# Shaping a nanobody against a sea krait phospholipase

The starting design was a nanobody modelled with its CDR3 loop lying among the helices and loops of basic phospholipase A2 PC17 from Laticauda laticaudata. All structures and binding outcomes here were predicted by computer, and none was measured in an experiment.

Target sequence: NLIQFTYLIECANKGRRTSFNYADYGCYCGIGGSGTPVDKLDRCCKTHDECYAQAEKKGCYPKLTMYNYYCGEGGPYCNSKTECQRFVCDCDVRAADCFARYPYNNKNYNINTSKRCK

Starting nanobody: QWQLVESGGGLVQAGGSLRLSCTASGFTISDAVVGWYRQTAGNEREWVAAIDDDGKTLYADSVKGRFTISRDNAKNTVYLQMNSLKPEDTAVYYCAAILLYPRSSIPLGFYWGQGTPVTVSS

Structure prediction before any mutation:
Amino acid sequence: NLIQFTYLIECANKGRRTSFNYADYGCYCGIGGSGTPVDKLDRCCKTHDECYAQAEKKGCYPKLTMYNYYCGEGGPYCNSKTECQRFVCDCDVRAADCFARYPYNNKNYNINTSKRCK
Amino acid sequence: QWQLVESGGGLVQAGGSLRLSCTASGFTISDAVVGWYRQTAGNEREWVAAIDDDGKTLYADSVKGRFTISRDNAKNTVYLQMNSLKPEDTAVYYCAAILLYPRSSIPLGFYWGQGTPVTVSS
Repeated sequence: NLIQFTYLIECANKGRRTSFNYADYGCYCGIGGSGTPVDKLDRCCKTHDECYAQAEKKGCYPKLTMYNYYCGEGGPYCNSKTECQRFVCDCDVRAADCFARYPYNNKNYNINTSKRCK
Repeated sequence: QWQLVESGGGLVQAGGSLRLSCTASGFTISDAVVGWYRQTAGNEREWVAAIDDDGKTLYADSVKGRFTISRDNAKNTVYLQMNSLKPEDTAVYYCAAILLYPRSSIPLGFYWGQGTPVTVSS
């Protein structure tokens, strides 16, 4: 679920950034959901949005589904039992790892999405 | 200041019912994903039920058919109706709210209430 996603984000970033940093970034991280992603980090968010949409098509509840995960030395890992738990956990781990991989540009935080995300 | 306050806990006989309330102040509860958790001494908090910002619900297997989560936006409150209570339902019940921007799947943050104790006697 989304509490678990906040922990996965922190795990992948090794505590340097939290879900708050990604909650209003670019066109796809948080507010928005349209237009051309502003950078590679924003593409991570677009992919995560699409992953959640696929989970919903399968009959899963990605915001609510409790899954099994842990934070290891190499980052977050899924250890989930059901198809929905596994799919949703994979969505979140991939996003958390993606967020940690690419640079965070402060100028892309809290942009005018109604103007810039067409 | 954002707060969650649980209420409605107490002592009840097995087979009985209780209705827990989780009231938000400082934010609109319909913008949040809200969950109920429970904790017994020496154990981690166990997820029980949740309601998302669209009103979709999900339950732990141990409570399905007995517990119902619901939301009253006018009162800024999420409820947990607990029916057919069993001694193993005895715990401190906590609500948690995950704040989101509209249509977002990336949390701004989350908050816990202080908990409300429930005791189910045999």

Residues are numbered sequentially along each chain, without an antibody scheme. CDR3 supplied most of the contacts, reaching from the target's first helix to its Tyr52. CDR2 lay against the target's loop from Tyr61 to Met66, where binder Asp53 formed a salt bridge with target Lys63. Each candidate was made from the best nanobody so far, called the reference, and compared with it.

## The middle of CDR3

With tryptophan in place of Leu100 and threonine in place of Ser104, predicted affinity fell sharply. The original residues had touched target Leu2 and Gly30, respectively, but the candidate could not be placed reliably. Tryptophan's bulk may have interfered, although neither mutation was tested alone.

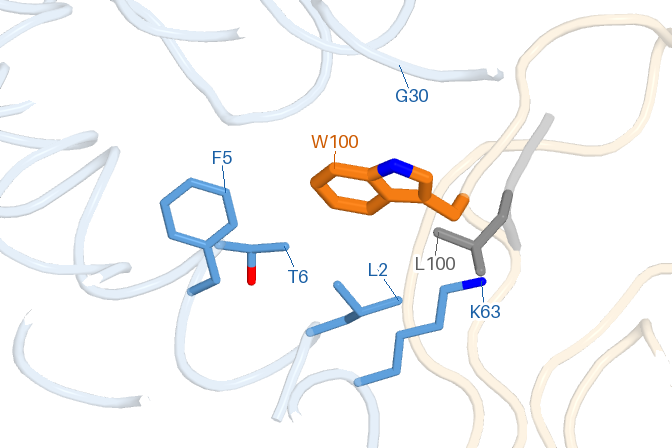
Tryptophan in place of Leu100 near target Leu2, Phe5 and Thr6, with the old side chain gray, the new one orange and target residues blue. Here and below, any dashes link polar atoms that lie close in one sampled model; the discussion ignores those that don't recur across predictions.

Isoleucine in place of Ser105 was predicted to diminish binding. Serine had rested against target Tyr52, while isoleucine also reached the target's His48 and Asp49, polar groups that its side chain cannot hydrogen-bond with. Elsewhere, binder Val33 lost contact with target Lys63, and binder Tyr37 lost its hydrogen bond to target Asn1.

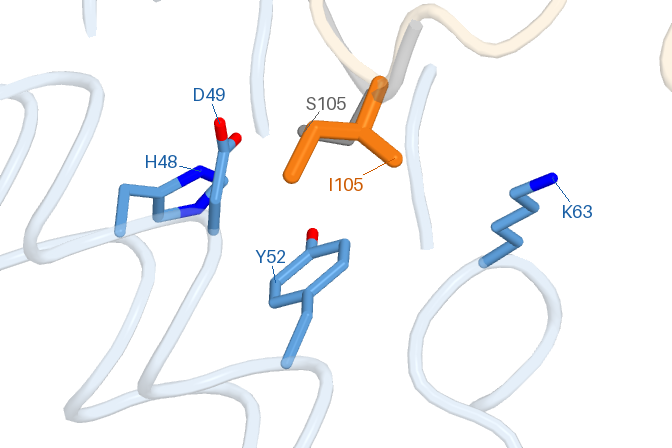
Isoleucine in place of Ser105, beside target His48, Asp49 and Tyr52.

Isoleucine in place of Pro107 greatly reduced predicted binding. Proline had lain against target Leu2 and made a backbone hydrogen bond to target Ser19. No dependable pose emerged without it, suggesting that its ring helped hold the loop in shape.

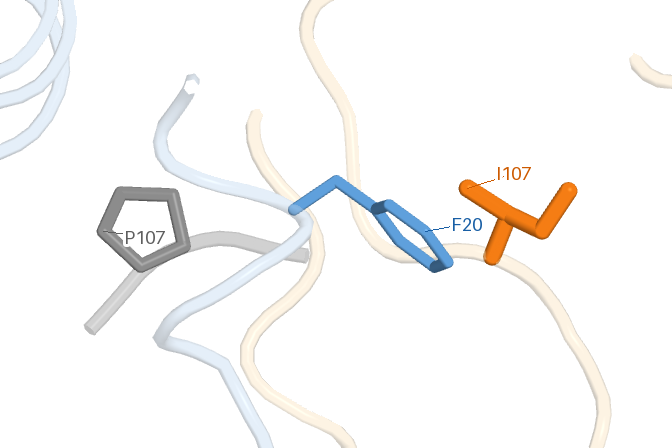
Isoleucine in place of Pro107 near target Phe20, with the old binder overlaid on the new pose.

With tyrosine in place of Ser104, the modelled interface deteriorated severely. The nanobody sat differently, and the residue met target Phe20 instead of Gly30. The original site may have lacked room for a ring.

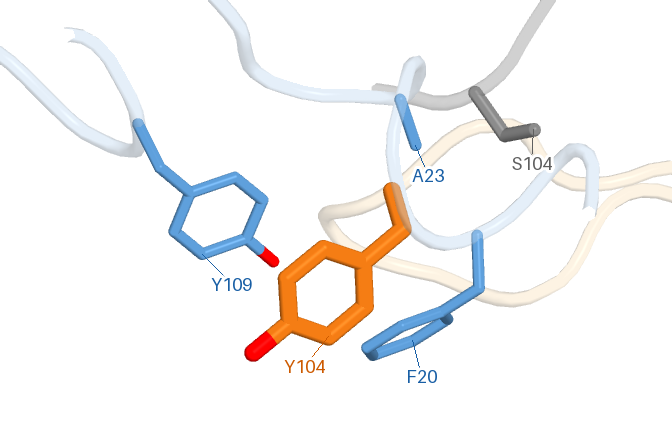
Tyrosine in place of Ser104 near target Phe20 and Ala23, with the old binder overlaid on the new pose.

Leucine in place of Ser105 sent predicted affinity steeply down. Whereas serine had sat against target Tyr52, this candidate found no convincing placement. Like isoleucine, leucine was perhaps too large here.

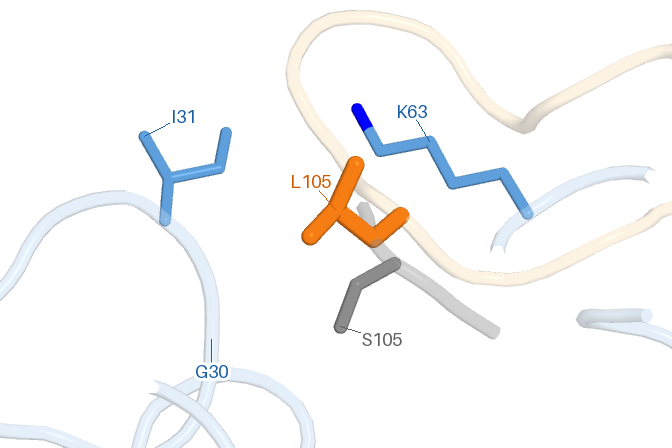
Leucine in place of Ser105 near target Gly30, Ile31 and Lys63, with the old binder overlaid on the new pose.

Tyrosine in place of Leu100 was predicted to weaken binding greatly. Both residues touched target Leu2, but the binder's Val33 and Tyr37 again lost their contacts, and its Phe110 left target Thr6. Although binder Ile106 gained target Ser19, the larger ring seemed to unsettle the surrounding interface.

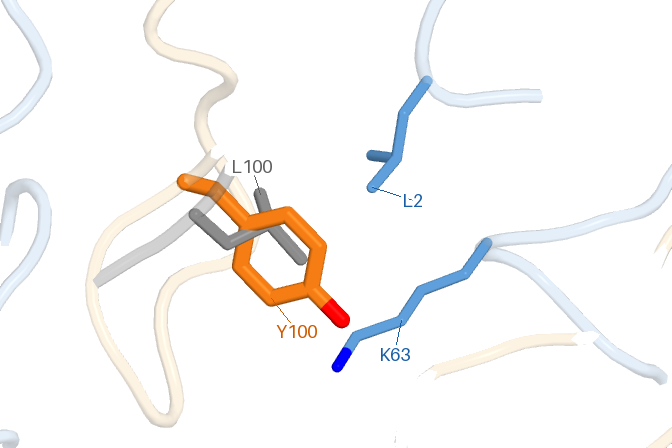
Tyrosine in place of Leu100, with target Leu2 and Lys63.

With valine in place of Leu100, predicted affinity fell. The shorter side chain only grazed target Leu2, and contacts elsewhere with target Asn1, Lys63 and Phe99 disappeared. Leucine apparently offered enough reach without aromatic bulk.

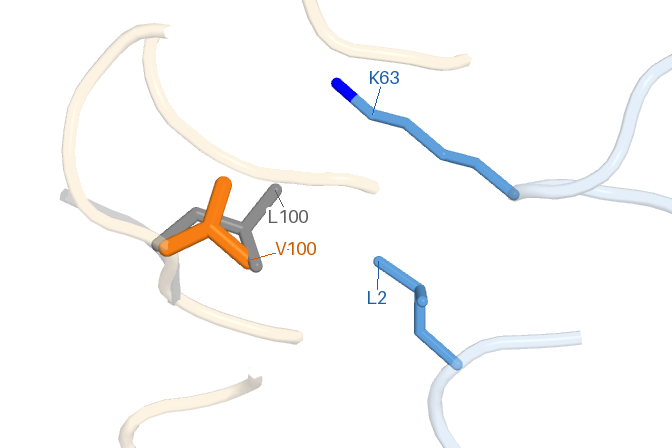
Valine in place of Leu100, with target Leu2 and Lys63.

Tryptophan in place of Tyr101 probably reduced predicted binding. Tyrosine had spanned target Ala23, Asp24 and Ile31, whereas tryptophan, despite its size, kept only the last. Binder Ile106 also lost target Phe99.

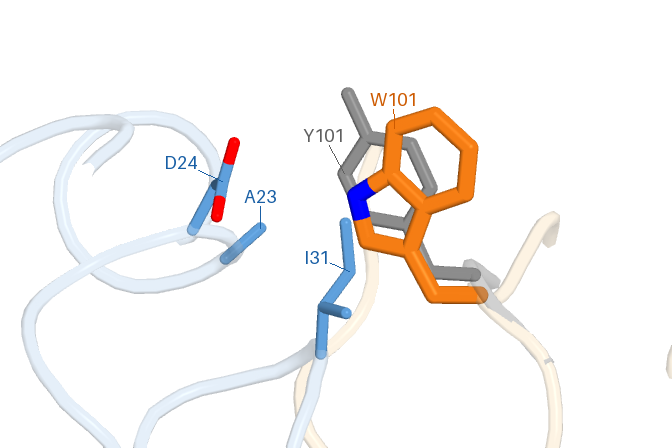
Tryptophan in place of Tyr101, with target Ala23, Asp24 and Ile31.

Aspartate in place of Val33, in CDR1, together with leucine in place of Ile106 made the modelled interface much worse. In an altered pose, aspartate turned valine's contact with target Lys63 into a salt bridge, hydrogen-bonded to target Tyr61 and touched target Leu64. Isoleucine had nestled among target Tyr22, Ala23, Cys29 and Phe99, but leucine lay on target Ser19, Phe20 and Ala23. Leaving that hydrophobic pocket may have outweighed the polar gains, though either mutation could have caused the move.

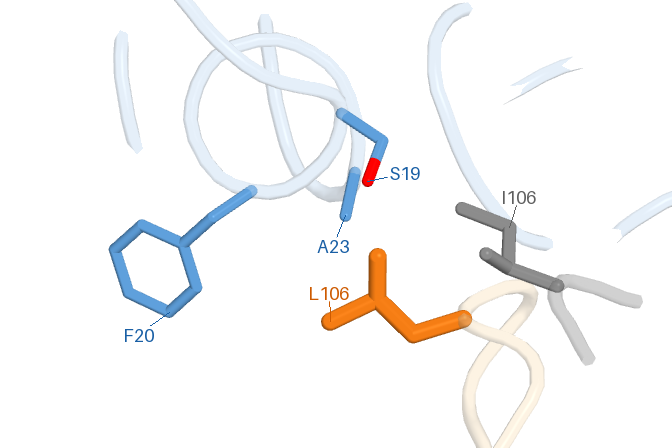
Leucine in place of Ile106 near target Ser19, Phe20 and Ala23, with the old binder overlaid on the new pose.

Threonine in place of Ser105 was predicted to boost binding, and this candidate became the reference. It kept the contact with target Tyr52 and added hydrogen bonds to target His48 and Asp49. One extra methyl group plausibly filled a space that leucine and isoleucine had overfilled.

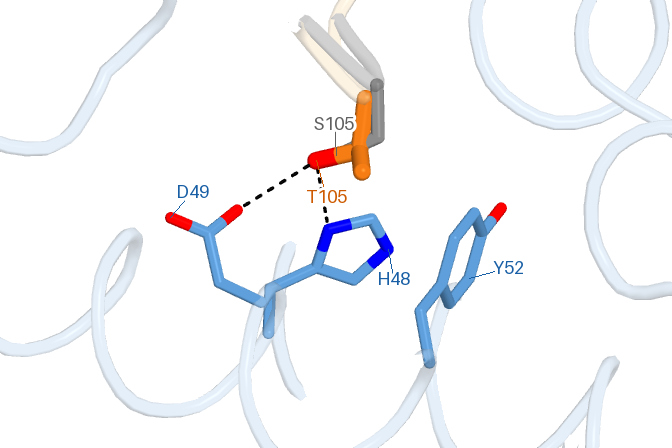
Threonine in place of Ser105, beside target His48, Asp49 and Tyr52.

## Along CDR3 and across to CDR2

With tyrosine in place of Arg103 and valine in place of Leu108, predicted binding was reduced. Arginine had skimmed target Gly32, and tyrosine did little more at target Gly30 and Gly32. Valine kept leucine's contacts with target Phe20 and Ala23, while binder Pro107 traded target Thr6 for Phe5 and Ser19. These contacts did not explain the decline.

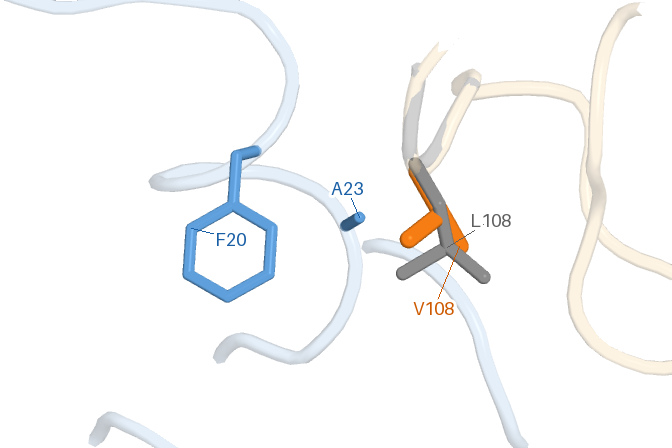
Valine in place of Leu108, beside target Phe20 and Ala23.

Asparagine in place of Lys56, in CDR2, and leucine in place of Arg103 left predicted affinity about level. Asparagine touched target Tyr61 as lysine had, and leucine made no lasting contact. Neither positive charge seemed essential, but the pair was not carried forward.

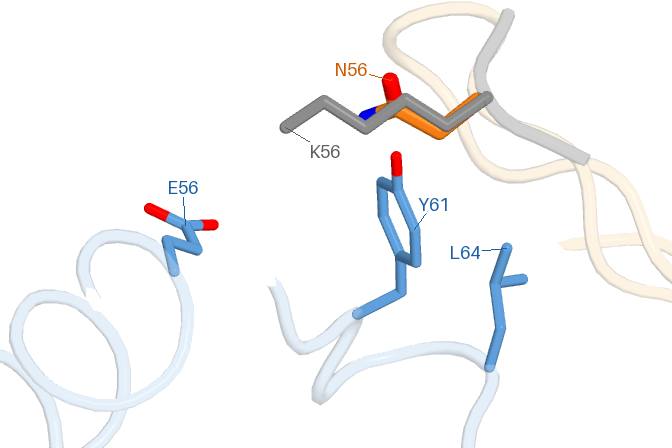
Asparagine in place of Lys56, with target Glu56, Tyr61 and Leu64.

Proline in place of Ile98, combined with arginine in place of Leu108, caused a large fall in predicted affinity. Proline still touched target Leu2 and Ile3, while arginine kept target Ala23 but lost Phe20. Binder Thr105 lost both hydrogen bonds, and binder Lys56 left target Tyr61. Proline may have distorted the base of CDR3, although this pair alone could not establish that.

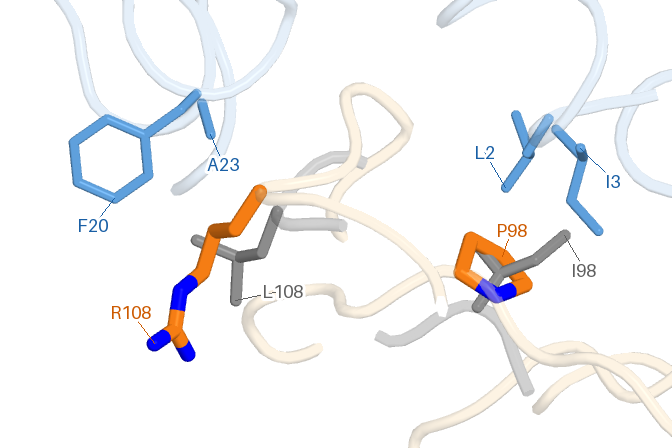
Proline in place of Ile98 and arginine in place of Leu108, with target Leu2, Ile3, Phe20 and Ala23.

With valine in place of Thr105, predicted binding was essentially unchanged, and threonine stayed. Valine, similar in shape but lacking the hydroxyl, touched target Tyr52 without hydrogen-bonding to His48 or Asp49. A small branched shape therefore seemed more important than those bonds, though a new salt bridge between binder Asp54 and target Lys63 may have compensated.

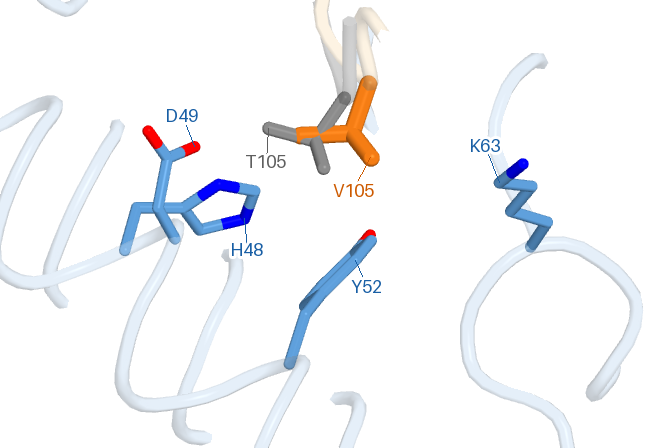
Valine in place of Thr105, with target His48, Asp49, Tyr52 and Lys63.

Aspartate in place of Ser104 was predicted to diminish binding severely. Serine had fitted against target Gly30, but the candidate had no trustworthy pose. Every replacement tried here was larger than serine, which suggested tight space, and charge may have added a penalty.

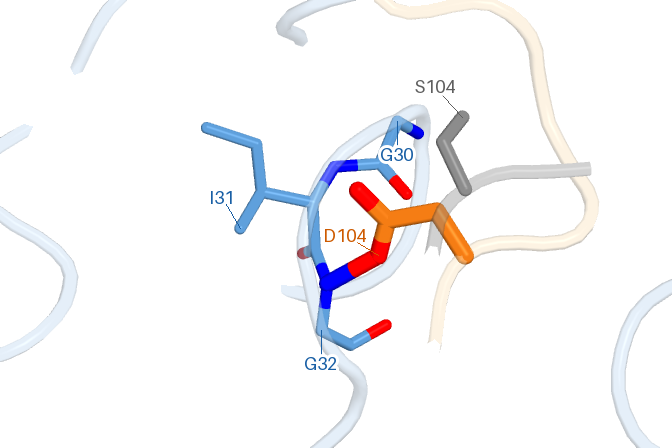
Aspartate in place of Ser104, with target Gly30, Ile31 and Gly32.

With glycine in place of Arg103, predicted affinity rose slightly, giving a new reference. Arginine had only brushed target Gly32, and glycine had no consistent partner. Binder Asp52 gained target Lys63, while binder Pro107 lost target Thr6. The benefit was presumably indirect, perhaps because glycine let the loop turn more easily.

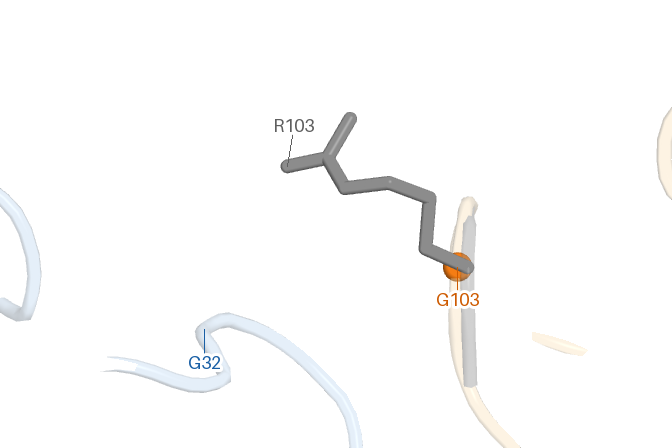
Glycine in place of Arg103, near target Gly32.

## The flanks of CDR3

Alanine in place of Ile98 and leucine in place of Phe110 together improved the modelled interface, and both entered the reference. The smaller residues kept their predecessors' partners: target Leu2 and Ile3 for alanine, and target Ile3, Thr6 and Tyr7 for leucine. Binder Val33 moved from target Lys63 to Leu2, and binder Tyr37 from target Asn1 to Ile3. A salt bridge formed between binder Asp54 and target Lys63, as one between binder Lys56 and target Glu56 broke. Less bulk may have let the nanobody settle against the first helix, but neither mutation could be credited separately.

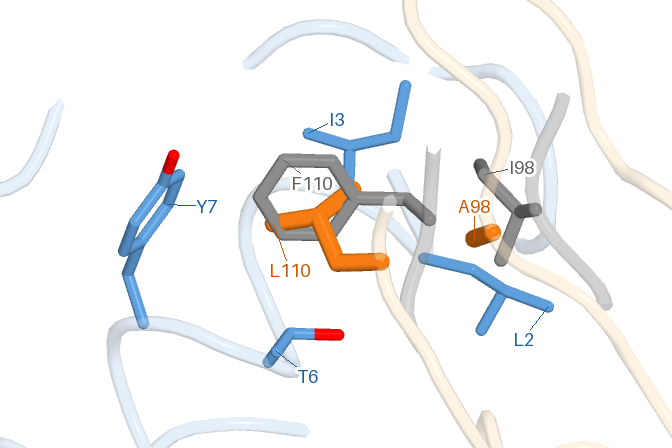
Alanine in place of Ile98 and leucine in place of Phe110, with target Leu2, Ile3, Thr6 and Tyr7.

Arginine in place of Leu108, now alone, made little difference to predicted binding and was not kept. In this reference, leucine scarcely reached target Phe20 and Ala23, and arginine did likewise. That tolerance pointed toward proline as the problem in the earlier pair, although the reference had since changed.

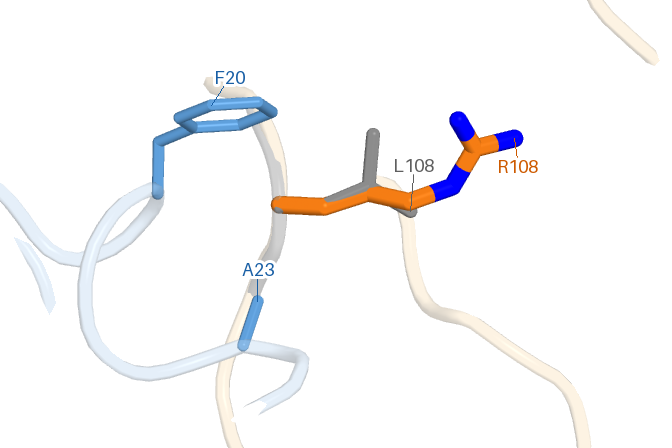
Arginine in place of Leu108, near target Phe20 and Ala23.

## CDR2 and the target's Lys63 loop

Glutamate in place of Asp52 lowered predicted affinity. Both residues touched target Lys63 and Leu64, but binder Asp54 lost its salt bridge to that lysine. With charge unchanged, the extra length may have disturbed the acidic cluster, outweighing the packing gained elsewhere.

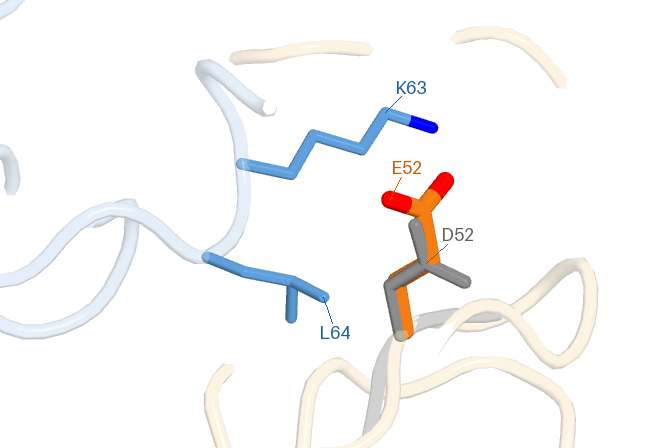
Glutamate in place of Asp52, beside target Lys63 and Leu64.

## The whole interface

The best design carried alanine in place of Ile98, glycine in place of Arg103, threonine in place of Ser105 and leucine in place of Phe110. Its predicted binding was far better than the starting design's, and its interface was modelled with confidence.

Final nanobody: QWQLVESGGGLVQAGGSLRLSCTASGFTISDAVVGWYRQTAGNEREWVAAIDDDGKTLYADSVKGRFTISRDNAKNTVYLQMNSLKPEDTAVYYCAAALLYPGSTIPLGLYWGQGTPVTVSS

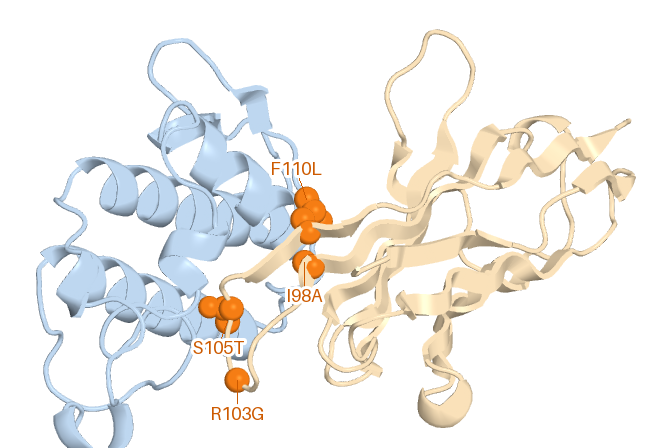
The final complex, with the target pale blue, the binder pale orange and the side chains that differ from the start as orange spheres.

The predictions favored a closely fitted, largely hydrophobic CDR3. The binder's Leu100 and Pro107 lay against target Leu2, its Tyr101 against target Ala23 and Ile31, and its Ile106 in the pocket lined by target Tyr22 and Phe99. Along the target's first helix, the smaller binder pair Ala98 and Leu110 was preferred, while the binder's Asp52, Asp53 and Asp54 complemented target Lys63.

At the center of CDR3, the models favored small residues: glycine at 103, by a slight margin, serine at 104, and threonine or valine at 105. Position 108 tolerated arginine once it made little contact. The predictions argued against adding bulk at 104, going beyond threonine's size at 105, shortening Leu100 or making it aromatic, replacing Pro107, lengthening Asp52 and, less certainly, enlarging Tyr101 or putting proline at 98.